# Antibody mutations against a Tenacibaculum toxin

The target is a Tenacibaculum toxin, or possibly one domain of it: MSKLNYQLRKEAQFDLEDIFDYSQDNFGLDIAIKYLNELENTFFNLCEYPHIGKDRSEIKFVVYSFVHKEHLILNKITETKIDILRVLHQSRDLPRFIKYL

The starting antibody Fv, numbered sequentially along each chain, is: VH: DVQLQESGPSLVKPSQTLSLTCSVTGDGRALLGQSWIRKFPGNRLEYMGYVNYFGQLNYNPSLKSRISITRDTSKNQYYLDLNSVTTEDTATYYCANFLRGYWGQGTLVTVSA VL: DIVLTQSPATLSVTPGNSVSLSCRASQSVSNFLHWYQQKSHESPRLLIKAASTRASGIPSRFSGSGSGTDFTLSINSVETEDFGMYFCQQFFYNHETFGGGTKLEIK

All structures and binding effects here are predicted by computer, not measured in a laboratory.

## Heavy-chain arginine 29 to isoleucine and leucine 32 to asparagine

In CDR-H1, Arg29 forms salt bridges with target Asp21 and Asp25, while Leu32 rests against target Glu17 and Phe20. What happens when both change?

Result: Predicted affinity falls sharply, and the mutant has no reliable placement. Losing either the charge pairing or the hydrophobic contact could be responsible.

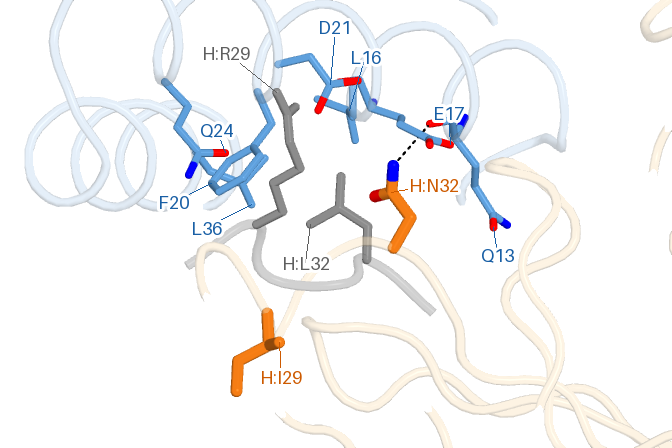
Heavy-chain arginine 29 to isoleucine and leucine 32 to asparagine near target Glu17, Phe20 and Asp21, with old side chains gray, new ones orange and target residues blue. Throughout, dashed lines are the polar contacts of just the one model drawn; only those that persist from model to model count as bonds in the text.

## Light-chain asparagine 94 to glutamine

Asn94 in CDR-L3 only grazes target Lys10. What does a longer amide do?

Result: Predicted affinity is about the same. Gln94 brushes target Gln7 and Lys10, probably too lightly to matter.

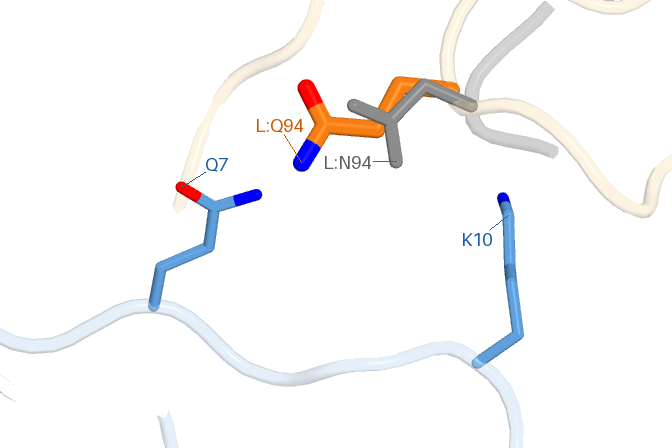
Light-chain asparagine 94 to glutamine, with target Gln7 and Lys10.

## Heavy-chain arginine 29 to leucine, tyrosine 50 to threonine, tyrosine 53 to histidine and arginine 100 to leucine

Arg29 pairs with target Asp21 and Asp25, and Arg100 in CDR-H3 with target Asp18 and Asp21. In CDR-H2, Tyr50 skims target Lys10 and Gln13, and Tyr53 hydrogen-bonds to target Asn37. How does replacing all four play out?

Result: The mutant is predicted to bind far more weakly, with no dependable pose. Removing positive charges from an acidic helix is a plausible cause, though no mutation is isolated.

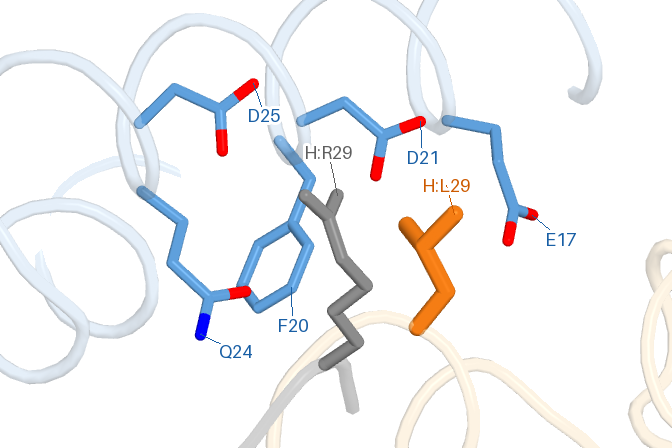
Heavy-chain arginine 29 to leucine, overlaid on the earlier pose near target Asp21 and Asp25.

## Light-chain phenylalanine 91 to serine

Phe91 in CDR-L3 lies against target Phe14. What if it shrinks to serine?

Result: Predicted affinity barely moves, although the pose shifts. Ser91 still meets target Phe14, while heavy-chain Arg29 trades target Asp21 and Asp25 for Asp30 and Ile33. The rearrangement may compensate for the missing ring.

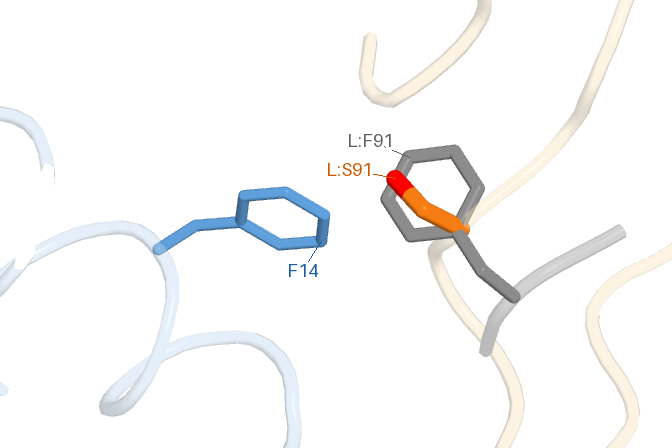
Light-chain phenylalanine 91 to serine, with target Phe14.

## Heavy-chain tyrosine 53 to threonine

Tyr53 hydrogen-bonds to target Asn37. How does a smaller hydroxyl-bearing residue compare?

Result: Predicted affinity decreases steeply, and no trustworthy pose emerges. Threonine probably lacks the reach and bulk this site needs.

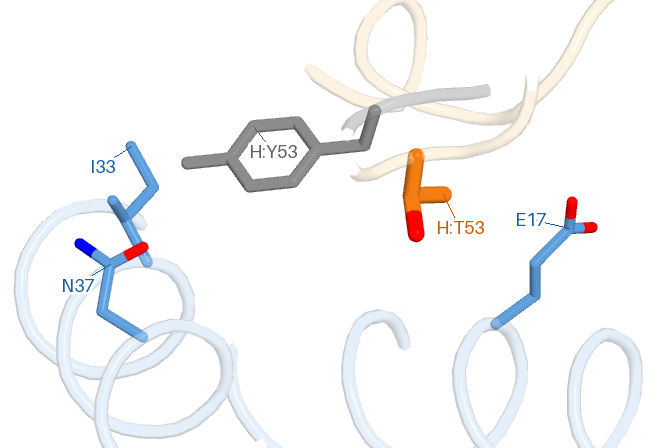
Heavy-chain tyrosine 53 to threonine, with target Ile33 and Asn37.

## Heavy-chain phenylalanine 98 to tyrosine

Phe98 in CDR-H3 has no consistent contact with the target. What does adding a hydroxyl do?

Result: This mutant is predicted to bind more tightly and becomes the current lead. Tyr98 hydrogen-bonds to target Lys10, which may explain the gain. Heavy-chain Gln56 also gains a hydrogen bond to target Tyr6, while heavy-chain Leu99 leaves target Glu17.

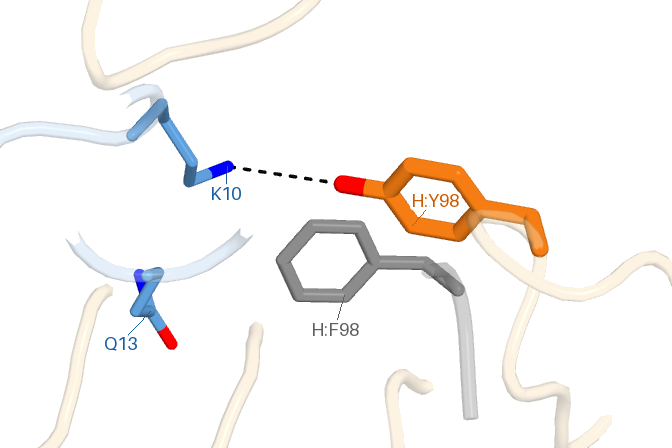
Heavy-chain phenylalanine 98 to tyrosine, with target Lys10 and Gln13.

## Heavy-chain tyrosine 50 to arginine and tyrosine 53 to threonine

In the current lead, Tyr50 hydrogen-bonds to target Gln13, and Tyr53 touches target Leu36 and bonds to Asn37. What follows from replacing both rings?

Result: The mutant is predicted to bind much worse and cannot be placed with confidence. Thr53 alone had a similar effect, so Arg50's contribution is unknown.

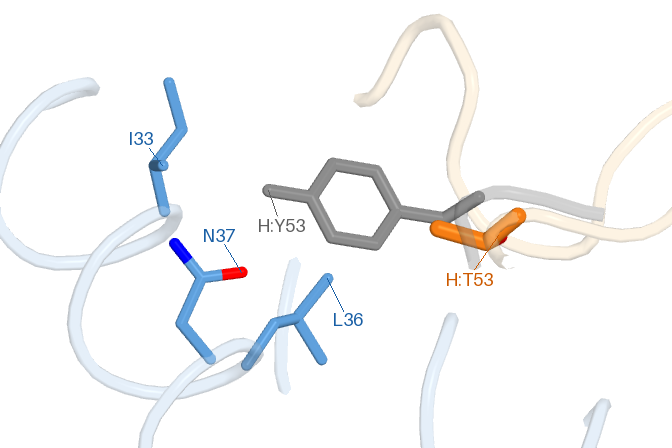
Heavy-chain tyrosine 53 to threonine, overlaid on the earlier pose near target Ile33, Leu36 and Asn37.

## Heavy-chain tyrosine 53 to phenylalanine and light-chain tyrosine 93 to threonine

Heavy-chain Tyr53 contacts target Leu36 and Asn37, whereas light-chain Tyr93 in CDR-L3 makes no lasting contact. How does this pair fare?

Result: Predicted affinity rises, and both mutations enter the current lead. Phe53 gives up the hydrogen bond but nestles against target Phe20, Ile33 and Leu36, while Thr93 just grazes target Lys10. A nonpolar ring plausibly suits that hydrophobic patch, but the credit cannot be divided.

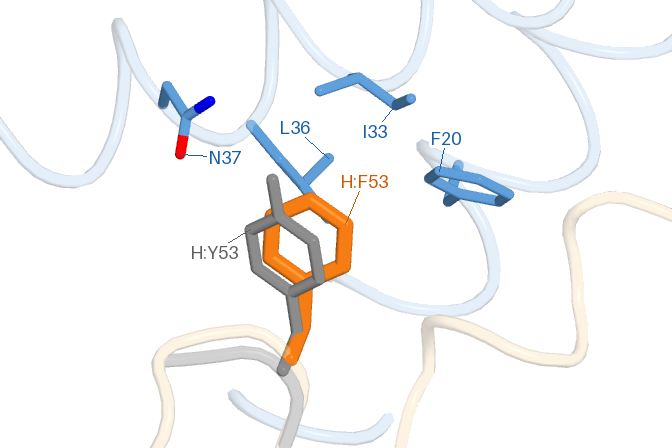
Heavy-chain tyrosine 53 to phenylalanine, with target Phe20, Ile33, Leu36 and Asn37.

## Heavy-chain leucine 99 to tyrosine

Leu99 in CDR-H3 leans on target Phe14. What does tyrosine do there?

Result: The mutant is predicted to bind better and takes over as the current lead. Tyr99 keeps that contact and hydrogen-bonds to target Asp18, while heavy-chain Asn52 engages target Gln13. Either the local bond or the wider adjustment could be helping.

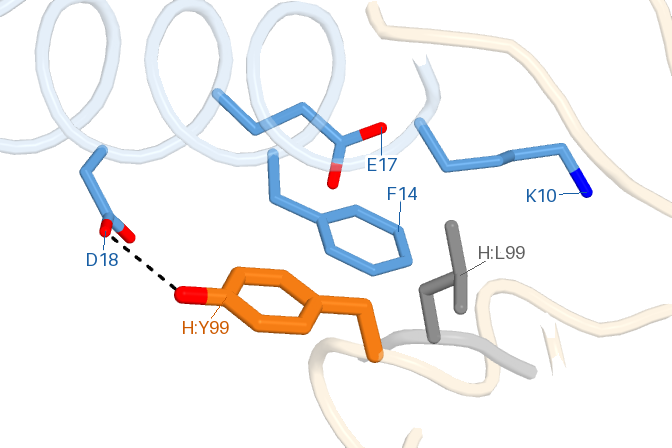
Heavy-chain leucine 99 to tyrosine, with target Phe14 and Asp18.

## Heavy-chain tyrosine 50 to aspartate and glutamine 56 to arginine, light-chain phenylalanine 32 to arginine and phenylalanine 92 to aspartate

In CDR-H2, Tyr50 touches target Lys10 and Gln56 bonds to target Tyr6. Phe32 in CDR-L1 lies against target Glu11, and Phe92 in CDR-L3 has no stable contact. What happens when all four become charged?

Result: Predicted affinity increases, so all four join the current lead. Asp50 forms a salt bridge with target Lys10. Arg56 pairs with target Glu40 and hydrogen-bonds to Asn5 and Tyr6. Arg32 pairs with target Glu11 and bonds to the backbone of target Tyr100, while Asp92 stays unengaged. Matching opposite charges probably helps, though the mutations are tested only together.

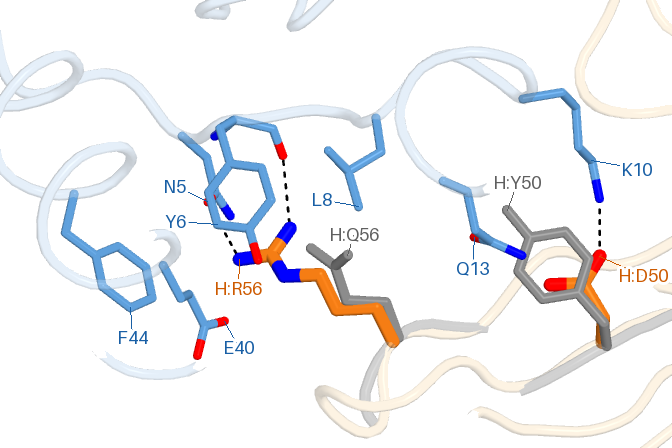
Heavy-chain glutamine 56 to arginine and tyrosine 50 to aspartate, with target Asn5, Tyr6, Lys10 and Glu40.

## Heavy-chain tyrosine 99 to tryptophan

Tyr99 touches target Phe14 and hydrogen-bonds to Asp18. How does a larger ring compare?

Result: The mutant is predicted to bind about as well, and Tyr99 stays. Trp99 preserves both interactions, so its extra bulk seems to add little.

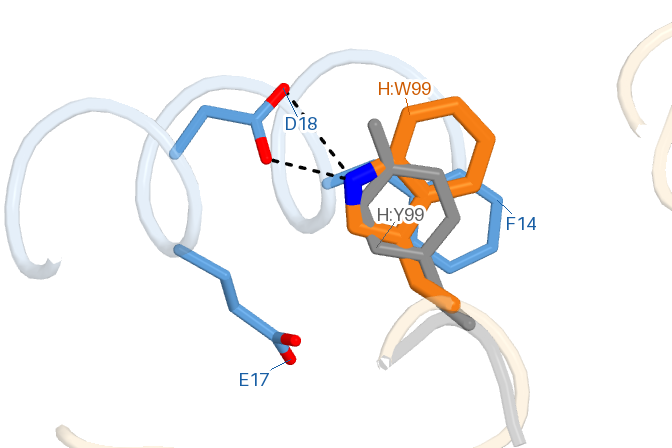
Heavy-chain tyrosine 99 to tryptophan, with target Phe14 and Asp18.

## Heavy-chain aspartate 27 to asparagine and light-chain asparagine 31 to leucine

Asp27 in CDR-H1 hydrogen-bonds to target Gln24, and Asn31 in CDR-L1 rests on target Tyr100. What does changing both do?

Result: Predicted affinity holds roughly steady. Asn27 only brushes Gln24, and Leu31 still meets Tyr100. Both positions may be tolerant, or their effects may cancel.

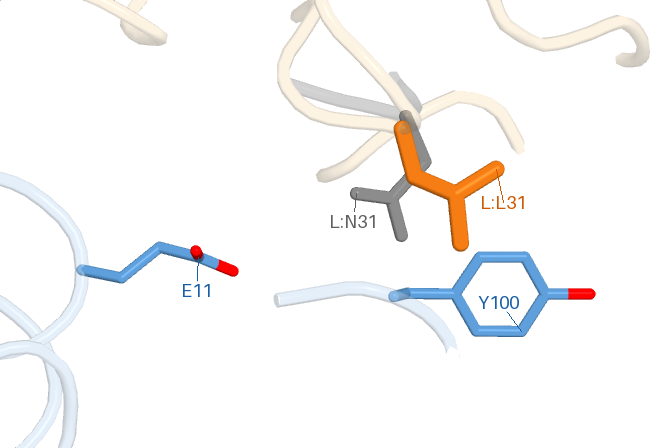
Light-chain asparagine 31 to leucine, with target Glu11 and Tyr100.

## Heavy-chain tyrosine 99 to leucine

With Tyr99 contacting target Phe14 and Asp18, what happens if leucine returns?

Result: There is little change in predicted affinity. Leu99 keeps only the Phe14 contact. Tyrosine's earlier advantage may depend on context, perhaps fading once the added salt bridges are present.

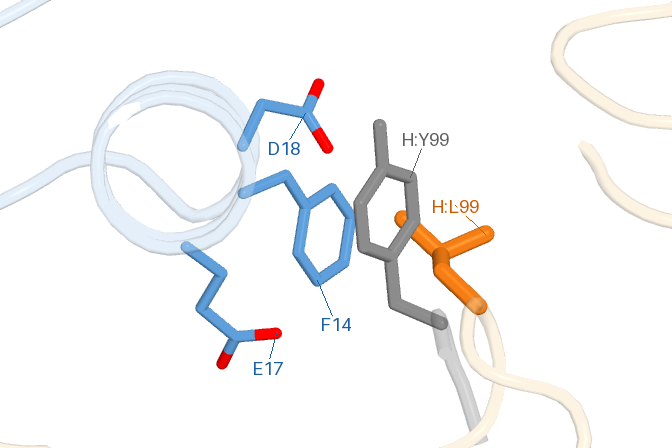
Heavy-chain tyrosine 99 to leucine, with target Phe14 and Asp18.

## Heavy-chain arginine 29 to leucine, asparagine 52 to glutamate and tyrosine 99 to phenylalanine, light-chain asparagine 94 to aspartate

Heavy-chain Arg29 pairs with target Asp21 and Asp25, Asn52 in CDR-H2 touches target Gln13, and Tyr99 contacts target Phe14 and Asp18. Light-chain Asn94 now bonds to the target backbone at Leu8 and Lys10. What is the combined effect?

Result: Predicted affinity falls a long way. Leu29 touches Asp21 without any salt bridge, and Phe99 keeps only Phe14. Glu52 and Asp94 hydrogen-bond to target Gln13 and Gln7 respectively, but light-chain Arg32 ends up near the like-charged target Arg9. Losing Arg29 is a likely contributor, though not an isolated one.

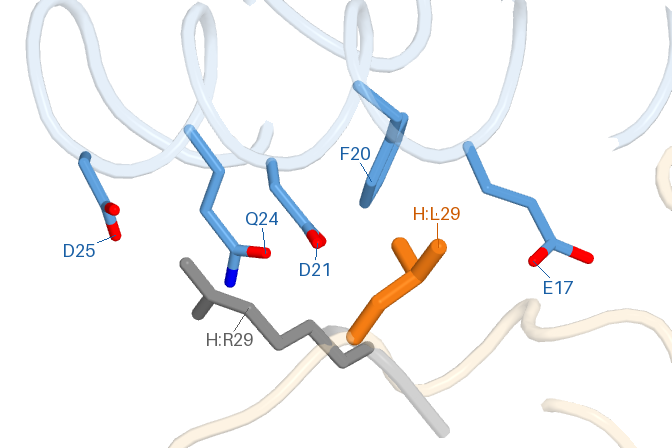
Heavy-chain arginine 29 to leucine, with target Asp21 and Asp25.

## Heavy-chain asparagine 52 to leucine

Asn52 sits against target Gln13. How does a nonpolar residue of similar size fare?

Result: This mutant is predicted to bind more weakly. Leu52 still touches Gln13, but heavy-chain Asp27, Phe53 and Arg100 lose interactions with target Gln24, Phe20 and Asp18 respectively. Asparagine may help seat the surrounding loops.

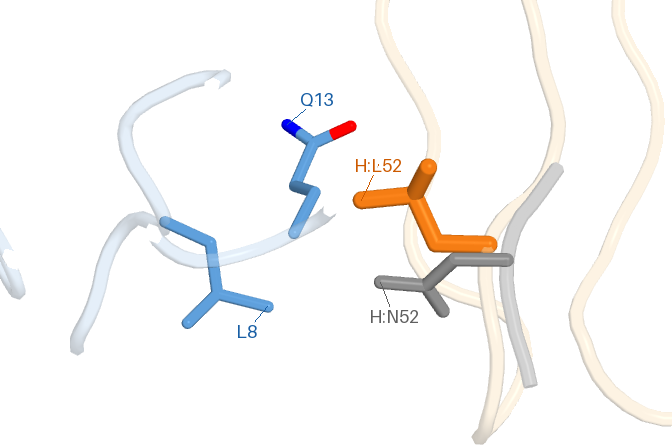
Heavy-chain asparagine 52 to leucine, with target Leu8 and Gln13.

## Heavy-chain tyrosine 99 to asparagine

Tyr99 spans target Phe14 and Asp18. What about a small polar residue?

Result: Predicted affinity is essentially unchanged. Asn99 touches only Phe14, suggesting that the current lead needs neither the ring nor its hydrogen bond.

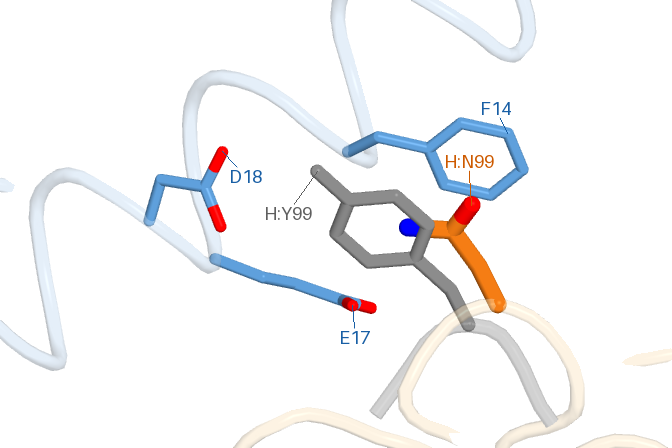
Heavy-chain tyrosine 99 to asparagine, with target Phe14 and Asp18.

## Light-chain asparagine 94 to isoleucine

Asn94 bonds to the target backbone at Leu8 and Lys10. What if it becomes nonpolar?

Result: The mutant is predicted to bind similarly, so Asn94 stays. Ile94 lies against Lys10 without those bonds, which may be worth little more than the bonds to water they replace.

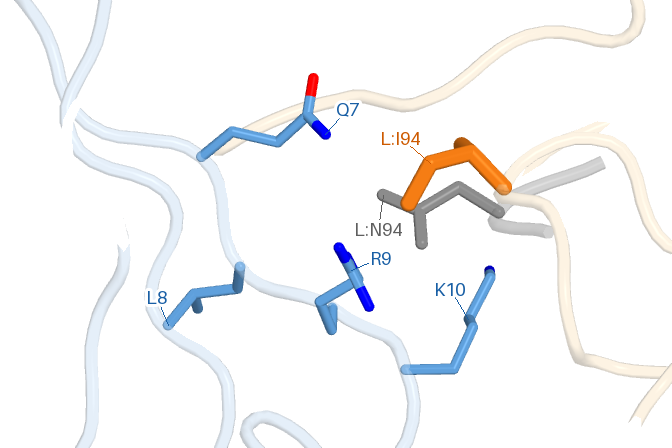
Light-chain asparagine 94 to isoleucine, with target Leu8 and Lys10.

## What this target wants from a binder

The best design carries heavy-chain Asp50, Phe53, Arg56, Tyr98 and Tyr99 with light-chain Arg32, Asp92 and Thr93. It has a confidently modelled interface and is predicted to bind far more tightly than the start: VH: DVQLQESGPSLVKPSQTLSLTCSVTGDGRALLGQSWIRKFPGNRLEYMGDVNFFGRLNYNPSLKSRISITRDTSKNQYYLDLNSVTTEDTATYYCANYYRGYWGQGTLVTVSA VL: DIVLTQSPATLSVTPGNSVSLSCRASQSVSNRLHWYQQKSHESPRLLIKAASTRASGIPSRFSGSGSGTDFTLSINSVETEDFGMYFCQQFDTNHETFGGGTKLEIK

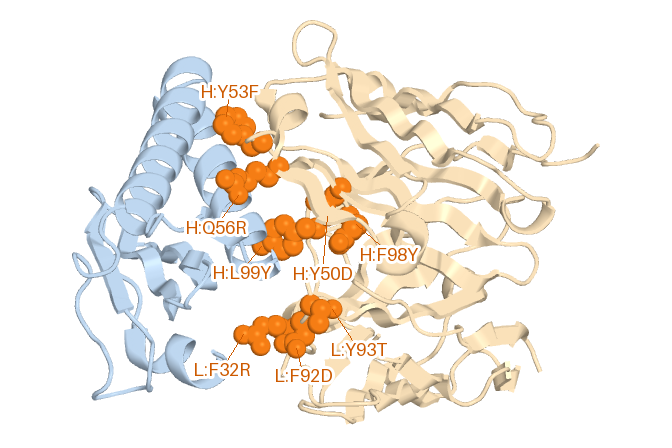
The final complex, with the target pale blue, the binder pale orange and side chains that differ from the start as orange spheres.

The predictions favor complementary charges, although these were only tested in groups. Heavy-chain Arg29 and Arg100 face target Asp18, Asp21 and Asp25, heavy-chain Arg56 meets target Glu40, and light-chain Arg32 meets target Glu11. Target Lys10 takes acidic partners, heavy-chain Asp50 and light-chain Glu96.

They also favor an aromatic ring at heavy-chain 53, which joins heavy-chain Leu32 and Phe54 in covering target Leu16, Phe20, Ile33 and Leu36. Tyrosine is preferred at heavy-chain 98, though it ends up against target Phe14 without its Lys10 bond. Heavy-chain 99 and light-chain 94 tolerate varied side chains.

The predictions argue against threonine at heavy-chain 53, leucine in place of heavy-chain Asn52, and combinations that remove heavy-chain Arg29.